# Mutating a minibinder against a sea anemone Kazal-like domain

The starting design was a 79-residue helical minibinder, and its target was a Kazal-like domain-containing protein from Nematostella vectensis.

Target sequence: MPITDSSSNSPCATKVCTSPPHSVCKPVGGVPKCVCPSSCPSFRAVKCGSDGVLYDNQCKMEQAACVKNMTITETPRKSCTG

Starting design: SNSPTLDQARDLRAWLRQNSNLTRNQIRNIRDWPREVREAIADGSLKAAMLAAGATEAEYRRILREILRILDEIEAMLS

A model of the two together, with the target as the first chain:
Amino acid sequence: MPITDSSSNSPCATKVCTSPPHSVCKPVGGVPKCVCPSSCPSFRAVKCGSDGVLYDNQCKMEQAACVKNMTITETPRKSCTG
Amino acid sequence: SNSPTLDQARDLRAWLRQNSNLTRNQIRNIRDWPREVREAIADGSLKAAMLAAGATEAEYRRILREILRILDEIEAMLS
Repeated sequence: MPITDSSSNSPCATKVCTSPPHSVCKPVGGVPKCVCPSSCPSFRAVKCGSDGVLYDNQCKMEQAACVKNMTITETPRKSCTG
Repeated sequence: SNSPTLDQARDLRAWLRQNSNLTRNQIRNIRDWPREVREAIADGSLKAAMLAAGATEAEYRRILREILRILDEIEAMLS
């Protein structure tokens, strides 16, 4: 059975993105590519990342982890205030 | 005139309409926000903040009705 994408012939049908973190597979020029989240909601539910940065919400923290290609986990708020 | 809470509710609703492939962790994290808003309504802190920012009682009640309607929609999309 030939491998097909979710839209019939996507090169992403069998691609599992493990790096960067939180990336998803998208066809780019017919090639499977792991891409980072392009948008997040704007609501404020502040998270302190293990990188010492305050993020407006979880989506923003995951987006940053993906863009930076690093693991960022939630840490106590005091870790971000110095 | 919109409140920041109403603006955020409208933005989240629109974002959820465009982003249907959420992981369980994403749903859990997003669900905390409408719960927190309902808590702020129940304990009076949303009203206090809006009146302090210059809203009238009538404006607060109008905005509150819209917020509650949108929260119902968001919670349904996350269920």

The binder's first two helices sat against a target loop. Binder Gln8, Leu12, Ile30 and Trp33 surrounded target Phe43, with Leu12 also reaching Pro41. Binder Asp11 hydrogen-bonded to target Ser42, while binder Trp15 hydrogen-bonded to Ser39 and lay against Cys40 and Pro41. Binder Asn29 touched Gln58 on the target's helix.

All structures and binding effects here were computed, and none was measured. Each design was built on, and compared with, the best so far (the incumbent).

## 1. T23S/Q26I

After T23S/Q26I, the predicted interface was more stable. Neither original residue had held a steady contact. Ile26, on binder helix 2, now packed against target Gln58, Cys59 and Glu62, while Ser23, in a binder loop, grazed Glu62. Binder Asn25 also reached Gln58, and binder Asn29 gained Lys47 and a hydrogen bond to the Ala45 backbone. Nonpolar packing on the target helix plausibly helped, though neither mutation was tested alone. This became the incumbent.

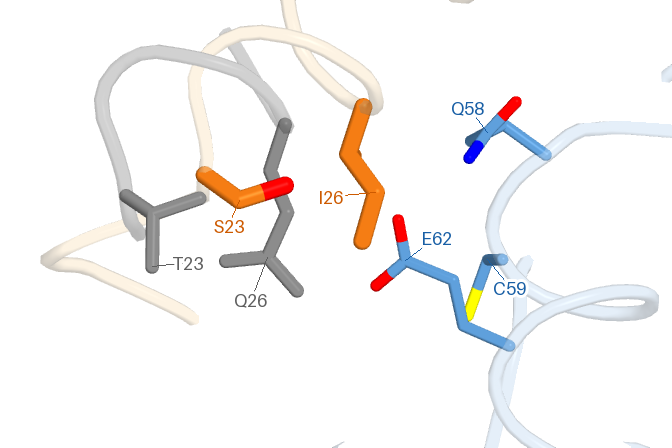
T23S/Q26I by target Gln58, Cys59 and Glu62, with old side chains gray, new ones orange and target residues blue. Here and below, any dashes link polar atoms that lie close in one sampled model; the text follows the consensus of the predictions, so the two can differ.

## 2. L12W/I30F

With L12W/I30F, predicted affinity fell sharply. Binder Leu12 and Ile30 had both packed against target Phe43, and no reliable bound structure emerged with aromatics in their place. The larger rings may have crowded Phe43. The incumbent stayed.

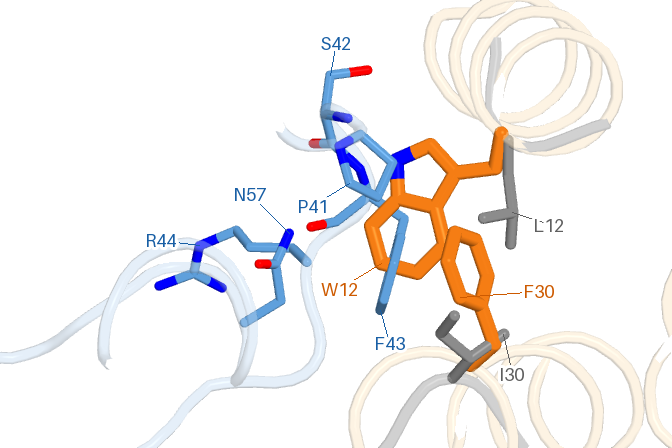
L12W/I30F overlaid on the earlier pose, near target Pro41, Ser42 and Phe43.

## 3. Q8D/I26G

The binder received Q8D/I26G, and predicted binding was badly impaired. The complex could not be modelled with confidence. Aspartate put a short, charged group where binder Gln8 had touched target Phe43. Glycine, a poor helix former, removed the side chain covering the target helix. Either could have been responsible.

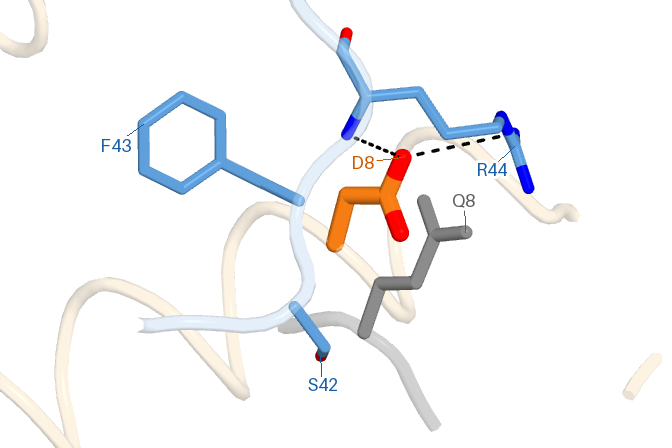
Q8D beside target Ser42, Phe43 and Arg44.

## 4. N29S/D32E

The modelled interface after N29S/D32E was about as stable as before. Binder Asn29 had hydrogen-bonded to the backbone of target Ala45 and Gln58 and packed against Lys47, Asn57 and Gln58. Serine kept only the Gln58 packing. Binder position 32 traded a glancing contact with Ala45 for one with Lys47, and binder Trp15 added packing on Ser39. The asparagine's hydrogen bonds seemed dispensable here, but the incumbent stayed.

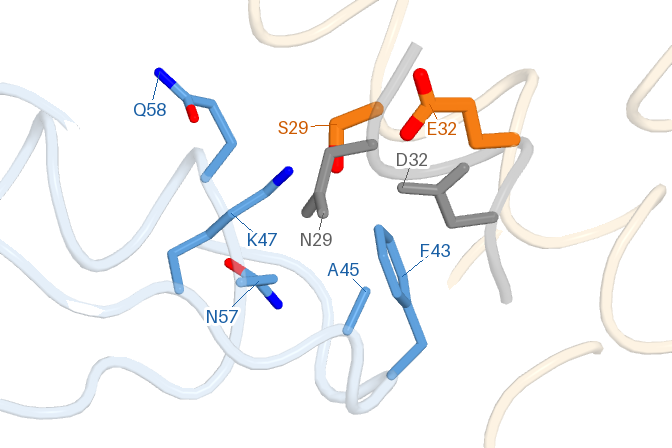
N29S/D32E near target Ala45, Lys47, Asn57 and Gln58.

## 5. D11Y/W15N

Expected affinity dropped steeply with D11Y/W15N, and the binder's placement became uncertain. Tyrosine replaced the compact carboxylate that had hydrogen-bonded to target Ser42. Asparagine was probably too small to replace the Trp15 ring across target Cys40, Pro41 and Cys59.

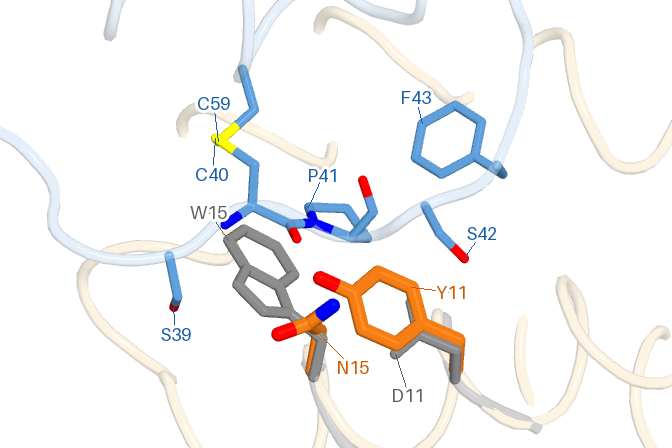
D11Y/W15N overlaid on the earlier pose, along target Ser39 to Phe43 and Cys59.

## 6. N25T/I30L

N25T/I30L brought a large loss in predicted binding, with no dependable docking. Binder Asn25 had rested on target Gln58, and Ile30 on Phe43. Leucine matches isoleucine in size but branches differently, so shape may have mattered, although the threonine could equally have been the cause.

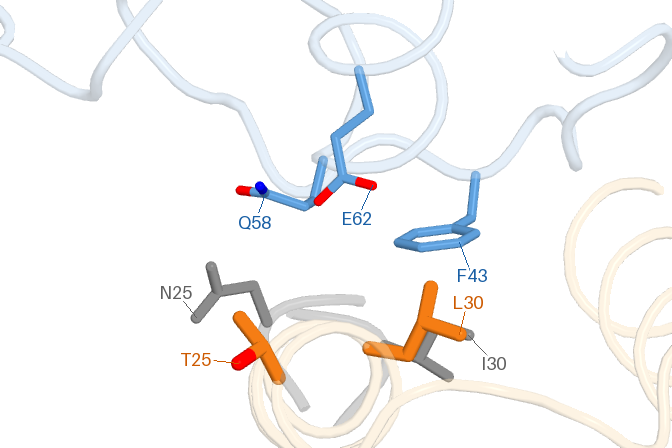
N25T/I30L overlaid on the earlier pose, near target Phe43, Gln58 and Glu62.

## 7. I26Y/I30V

The computed interface was far less stable after I26Y/I30V, and no convincing complex formed. Tyrosine may have been too bulky for the spot Ile26 occupied on the target helix, while valine offered target Phe43 less surface than Ile30 had.

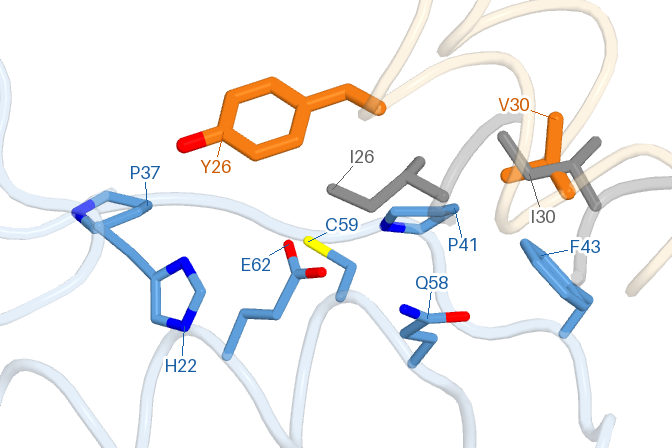
I26Y/I30V among target Pro41, Phe43, Gln58, Cys59 and Glu62.

## 8. S23D/N29F

With S23D/N29F, modelled affinity decreased greatly, leaving no trustworthy arrangement. Aspartate could have repelled target Glu62, which binder Ser23 had grazed. Phenylalanine put a large ring, unable to hydrogen-bond, where binder Asn29 had met the target backbone.

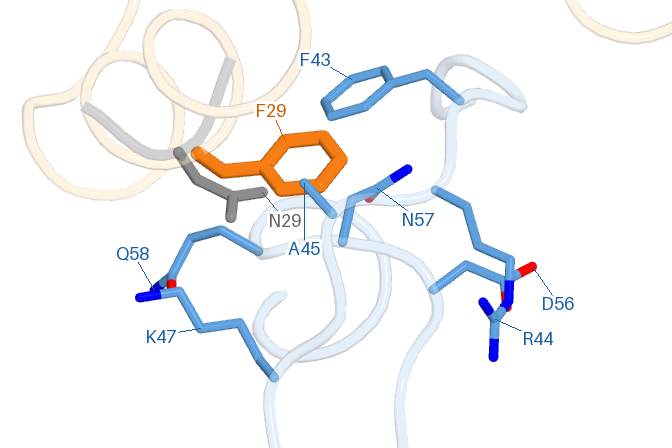
N29F overlaid on the earlier pose, near target Ala45, Lys47, Asn57 and Gln58.

## 9. D11A/L12F

Changing binder helix 1 by D11A/L12F severely weakened predicted binding. The binding mode was unresolved. Alanine could not make Asp11's hydrogen bonds to target Ser42, and phenylalanine may have overfilled Leu12's place against target Pro41 and Phe43.

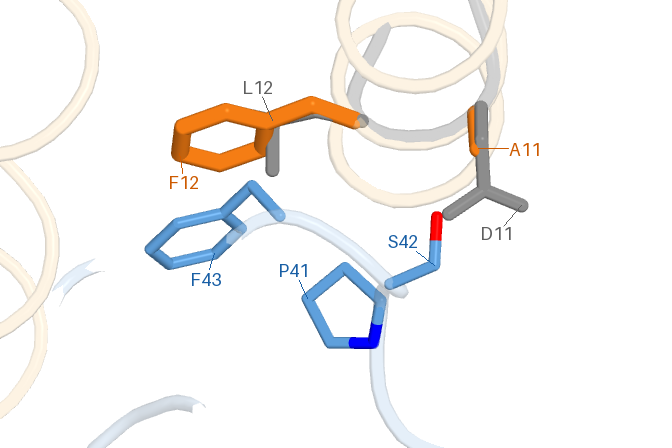
D11A/L12F overlaid on the earlier pose, beside target Pro41, Ser42 and Phe43.

## 10. L12V/E36D

L12V/E36D left the predicted interface much less stable, without a credible bound geometry. Both side chains were shortened. Binder Glu36 had only brushed target Arg44, so reduced reach from position 12 toward target Pro41 and Phe43 seemed the likelier explanation.

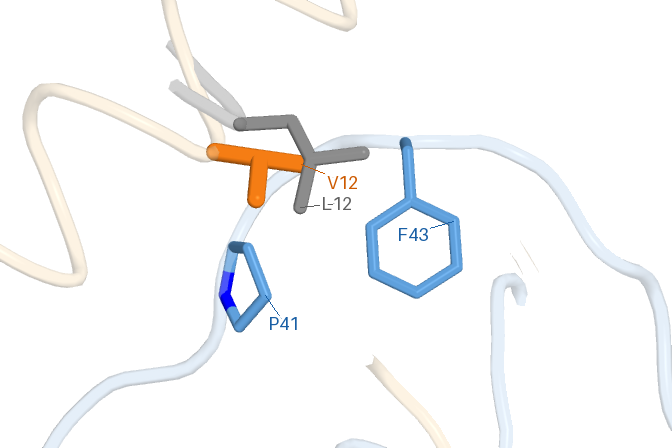
L12V facing target Pro41 and Phe43.

## 11. Q8E/D11N

Computed affinity plunged with Q8E/D11N, and the binder found no clear seat. Shapes hardly changed, but a negative charge moved from beside target Ser42 to beside Phe43. That may have weakened the Ser42 hydrogen bonds, placed charge unfavorably against the ring, or both.

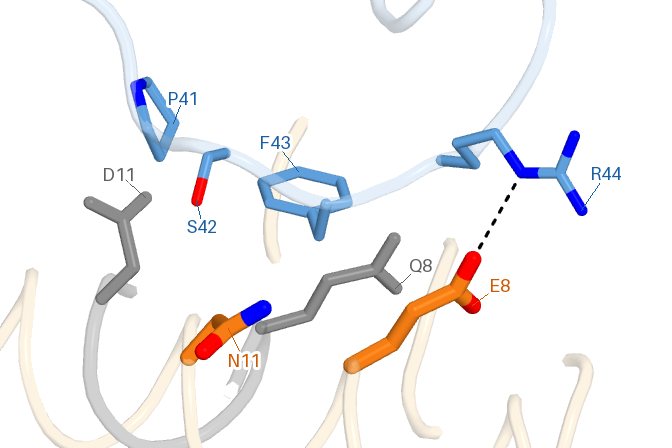
Q8E/D11N along target Pro41 to Arg44.

## 12. L12I/N29L

The binder took L12I/N29L, and a major impairment of binding was predicted. No reliable complex was obtained. Isoleucine altered the branching against target Pro41 and Phe43, while leucine put a nonpolar group against backbone atoms that binder Asn29 had hydrogen-bonded, possibly burying them unpaired.

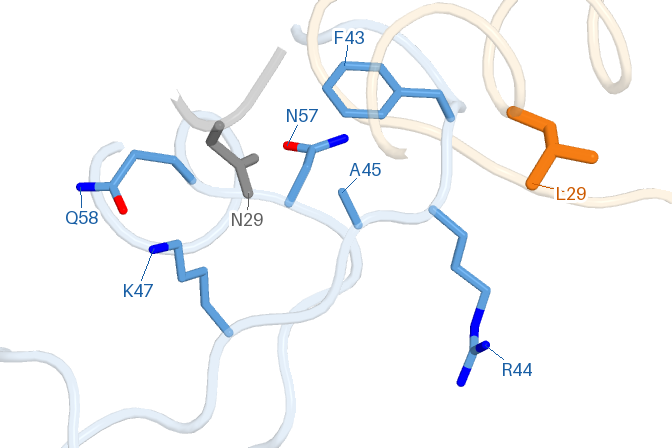
N29L overlaid on the earlier pose, near target Ala45, Lys47, Asn57 and Gln58.

## 13. E39R/D43S

After E39R/D43S, the modelled interface was more stable. Neither position on binder helix 2 steadily touched the target, before or after. Binder Gln8 gained packing on target Ser42, but the contacts did not really explain the improvement. This became the incumbent, carrying T23S/Q26I with it.

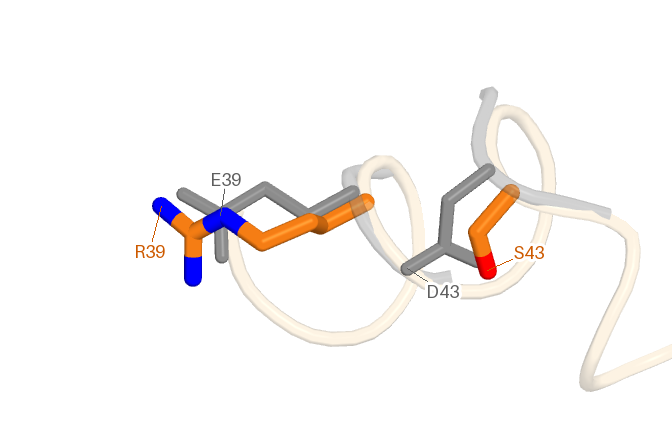
E39R/D43S, with no target residue close enough to be drawn.

## 14. Q8Y/D11R

With Q8Y/D11R, expected affinity fell a long way, and the docking became unreliable. Tyrosine added bulk where binder Gln8 had met target Ser42 and Phe43. Arginine, long and positive, was an unlikely substitute for Asp11 as a hydrogen-bond acceptor.

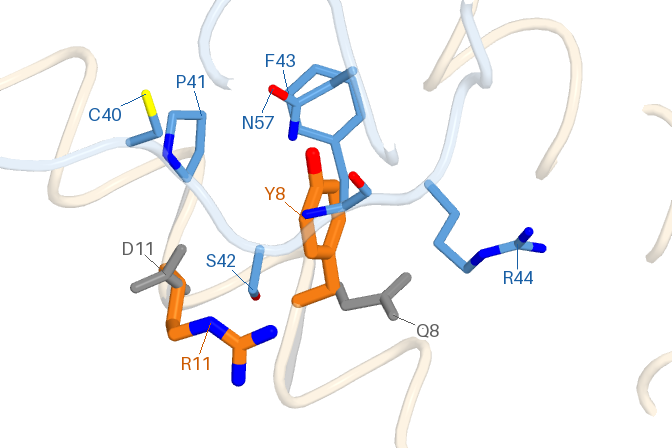
Q8Y/D11R overlaid on the earlier pose, near target Ser42, Phe43 and Arg44.

## 15. N25H/I26M

N25H/I26M impaired predicted binding. Binder His25 hydrogen-bonded to target Gln58, Met26 touched the same residues as Ile26, and Trp15 added packing on Ser39. However, binder Gln8 lost Ser42, and the hydrogen bonds from binder Ser23 to Glu62 and Asn29 to Ala45 disappeared. The new side chains may have shifted the fit at their neighbors' expense. The incumbent stayed.

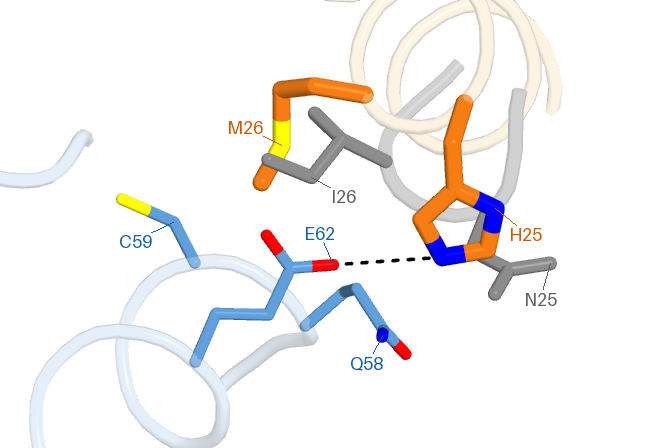
N25H/I26M against target Gln58, Cys59 and Glu62.

## 16. L12I/W15Y

The computed interface after L12I/W15Y was about as stable as the incumbent's, which was retained. Binder Ile12 kept target Phe43 but lost Pro41. Tyr15 gave up tryptophan's Ser39 hydrogen bonds and Cys40 contact, yet packed against Pro41 and Cys59. Binder Asp11 gained Pro41, while Gln8 lost Ser42. An aromatic ring at position 15 apparently sufficed. Tolerance of L12I also pointed to N29L as the problem in design 12, although the backgrounds differed.

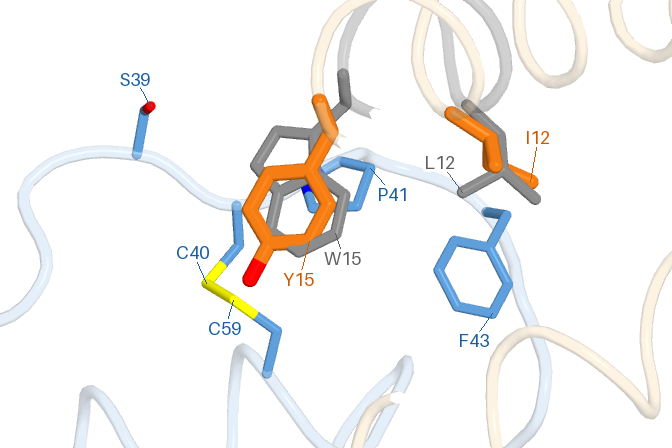
L12I/W15Y by target Ser39, Cys40, Pro41, Phe43 and Cys59.

## 17. I26V/L71F

With I26V/L71F, predicted affinity increased. Binder Val26 kept target Gln58 but no longer reached Cys59 or Glu62, while binder Trp15 gained Cys59 and Trp33 gained Ala45. Position 71, on binder helix 4, had no steady target contact either way. The smaller valine may have let the binder settle differently, or phenylalanine may have acted through the fold. This became the incumbent.

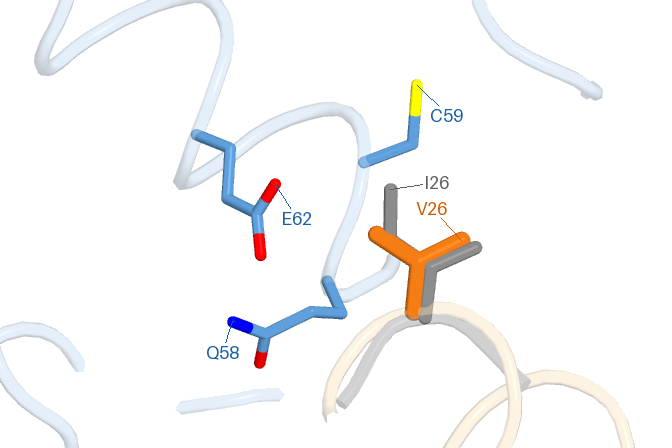
I26V beside target Gln58, Cys59 and Glu62.

## The best design

Design 17 was the best overall, carrying T23S/Q26V/E39R/D43S/L71F relative to the start. Its interface was confidently modelled, and its predicted binding was far better than the starting design's.

Final sequence: SNSPTLDQARDLRAWLRQNSNLSRNVIRNIRDWPREVRRAIASGSLKAAMLAAGATEAEYRRILREILRIFDEIEAMLS

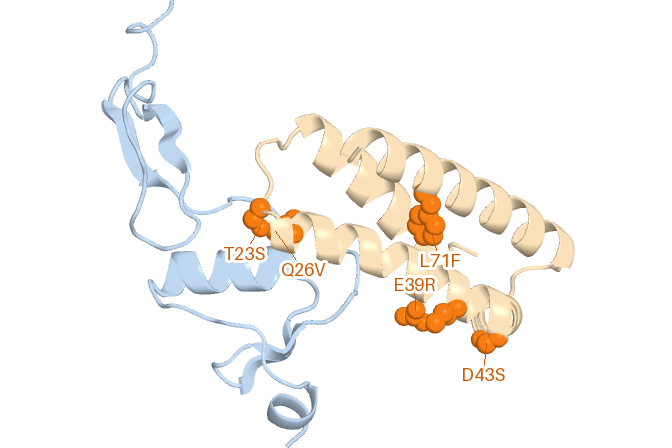
The final complex, with the target pale blue, the binder pale orange and side chains that differ from the start as orange spheres.

## What this target wants

The predictions favored enclosing target Phe43 with binder Gln8, Leu12, Ile30 and Trp33, with Asp11 hydrogen-bonding to Ser42. Position 12 suited leucine and tolerated isoleucine in one pairing. Position 15 suited an aromatic over target Pro41, either tryptophan or tyrosine.

At the target helix, they favored valine or isoleucine at binder position 26 and a small polar residue at 29, either asparagine or serine. In the best design, binder Asn25 also packed against Gln58, and Ser23 hydrogen-bonded to Glu62.

They disfavored replacing binder Gln8, Asp11 or Ile30, and putting aromatics or valine at 12, glycine or tyrosine at 26, or large nonpolar residues at 29. Every mutation came paired with another, so these preferences remain inferences.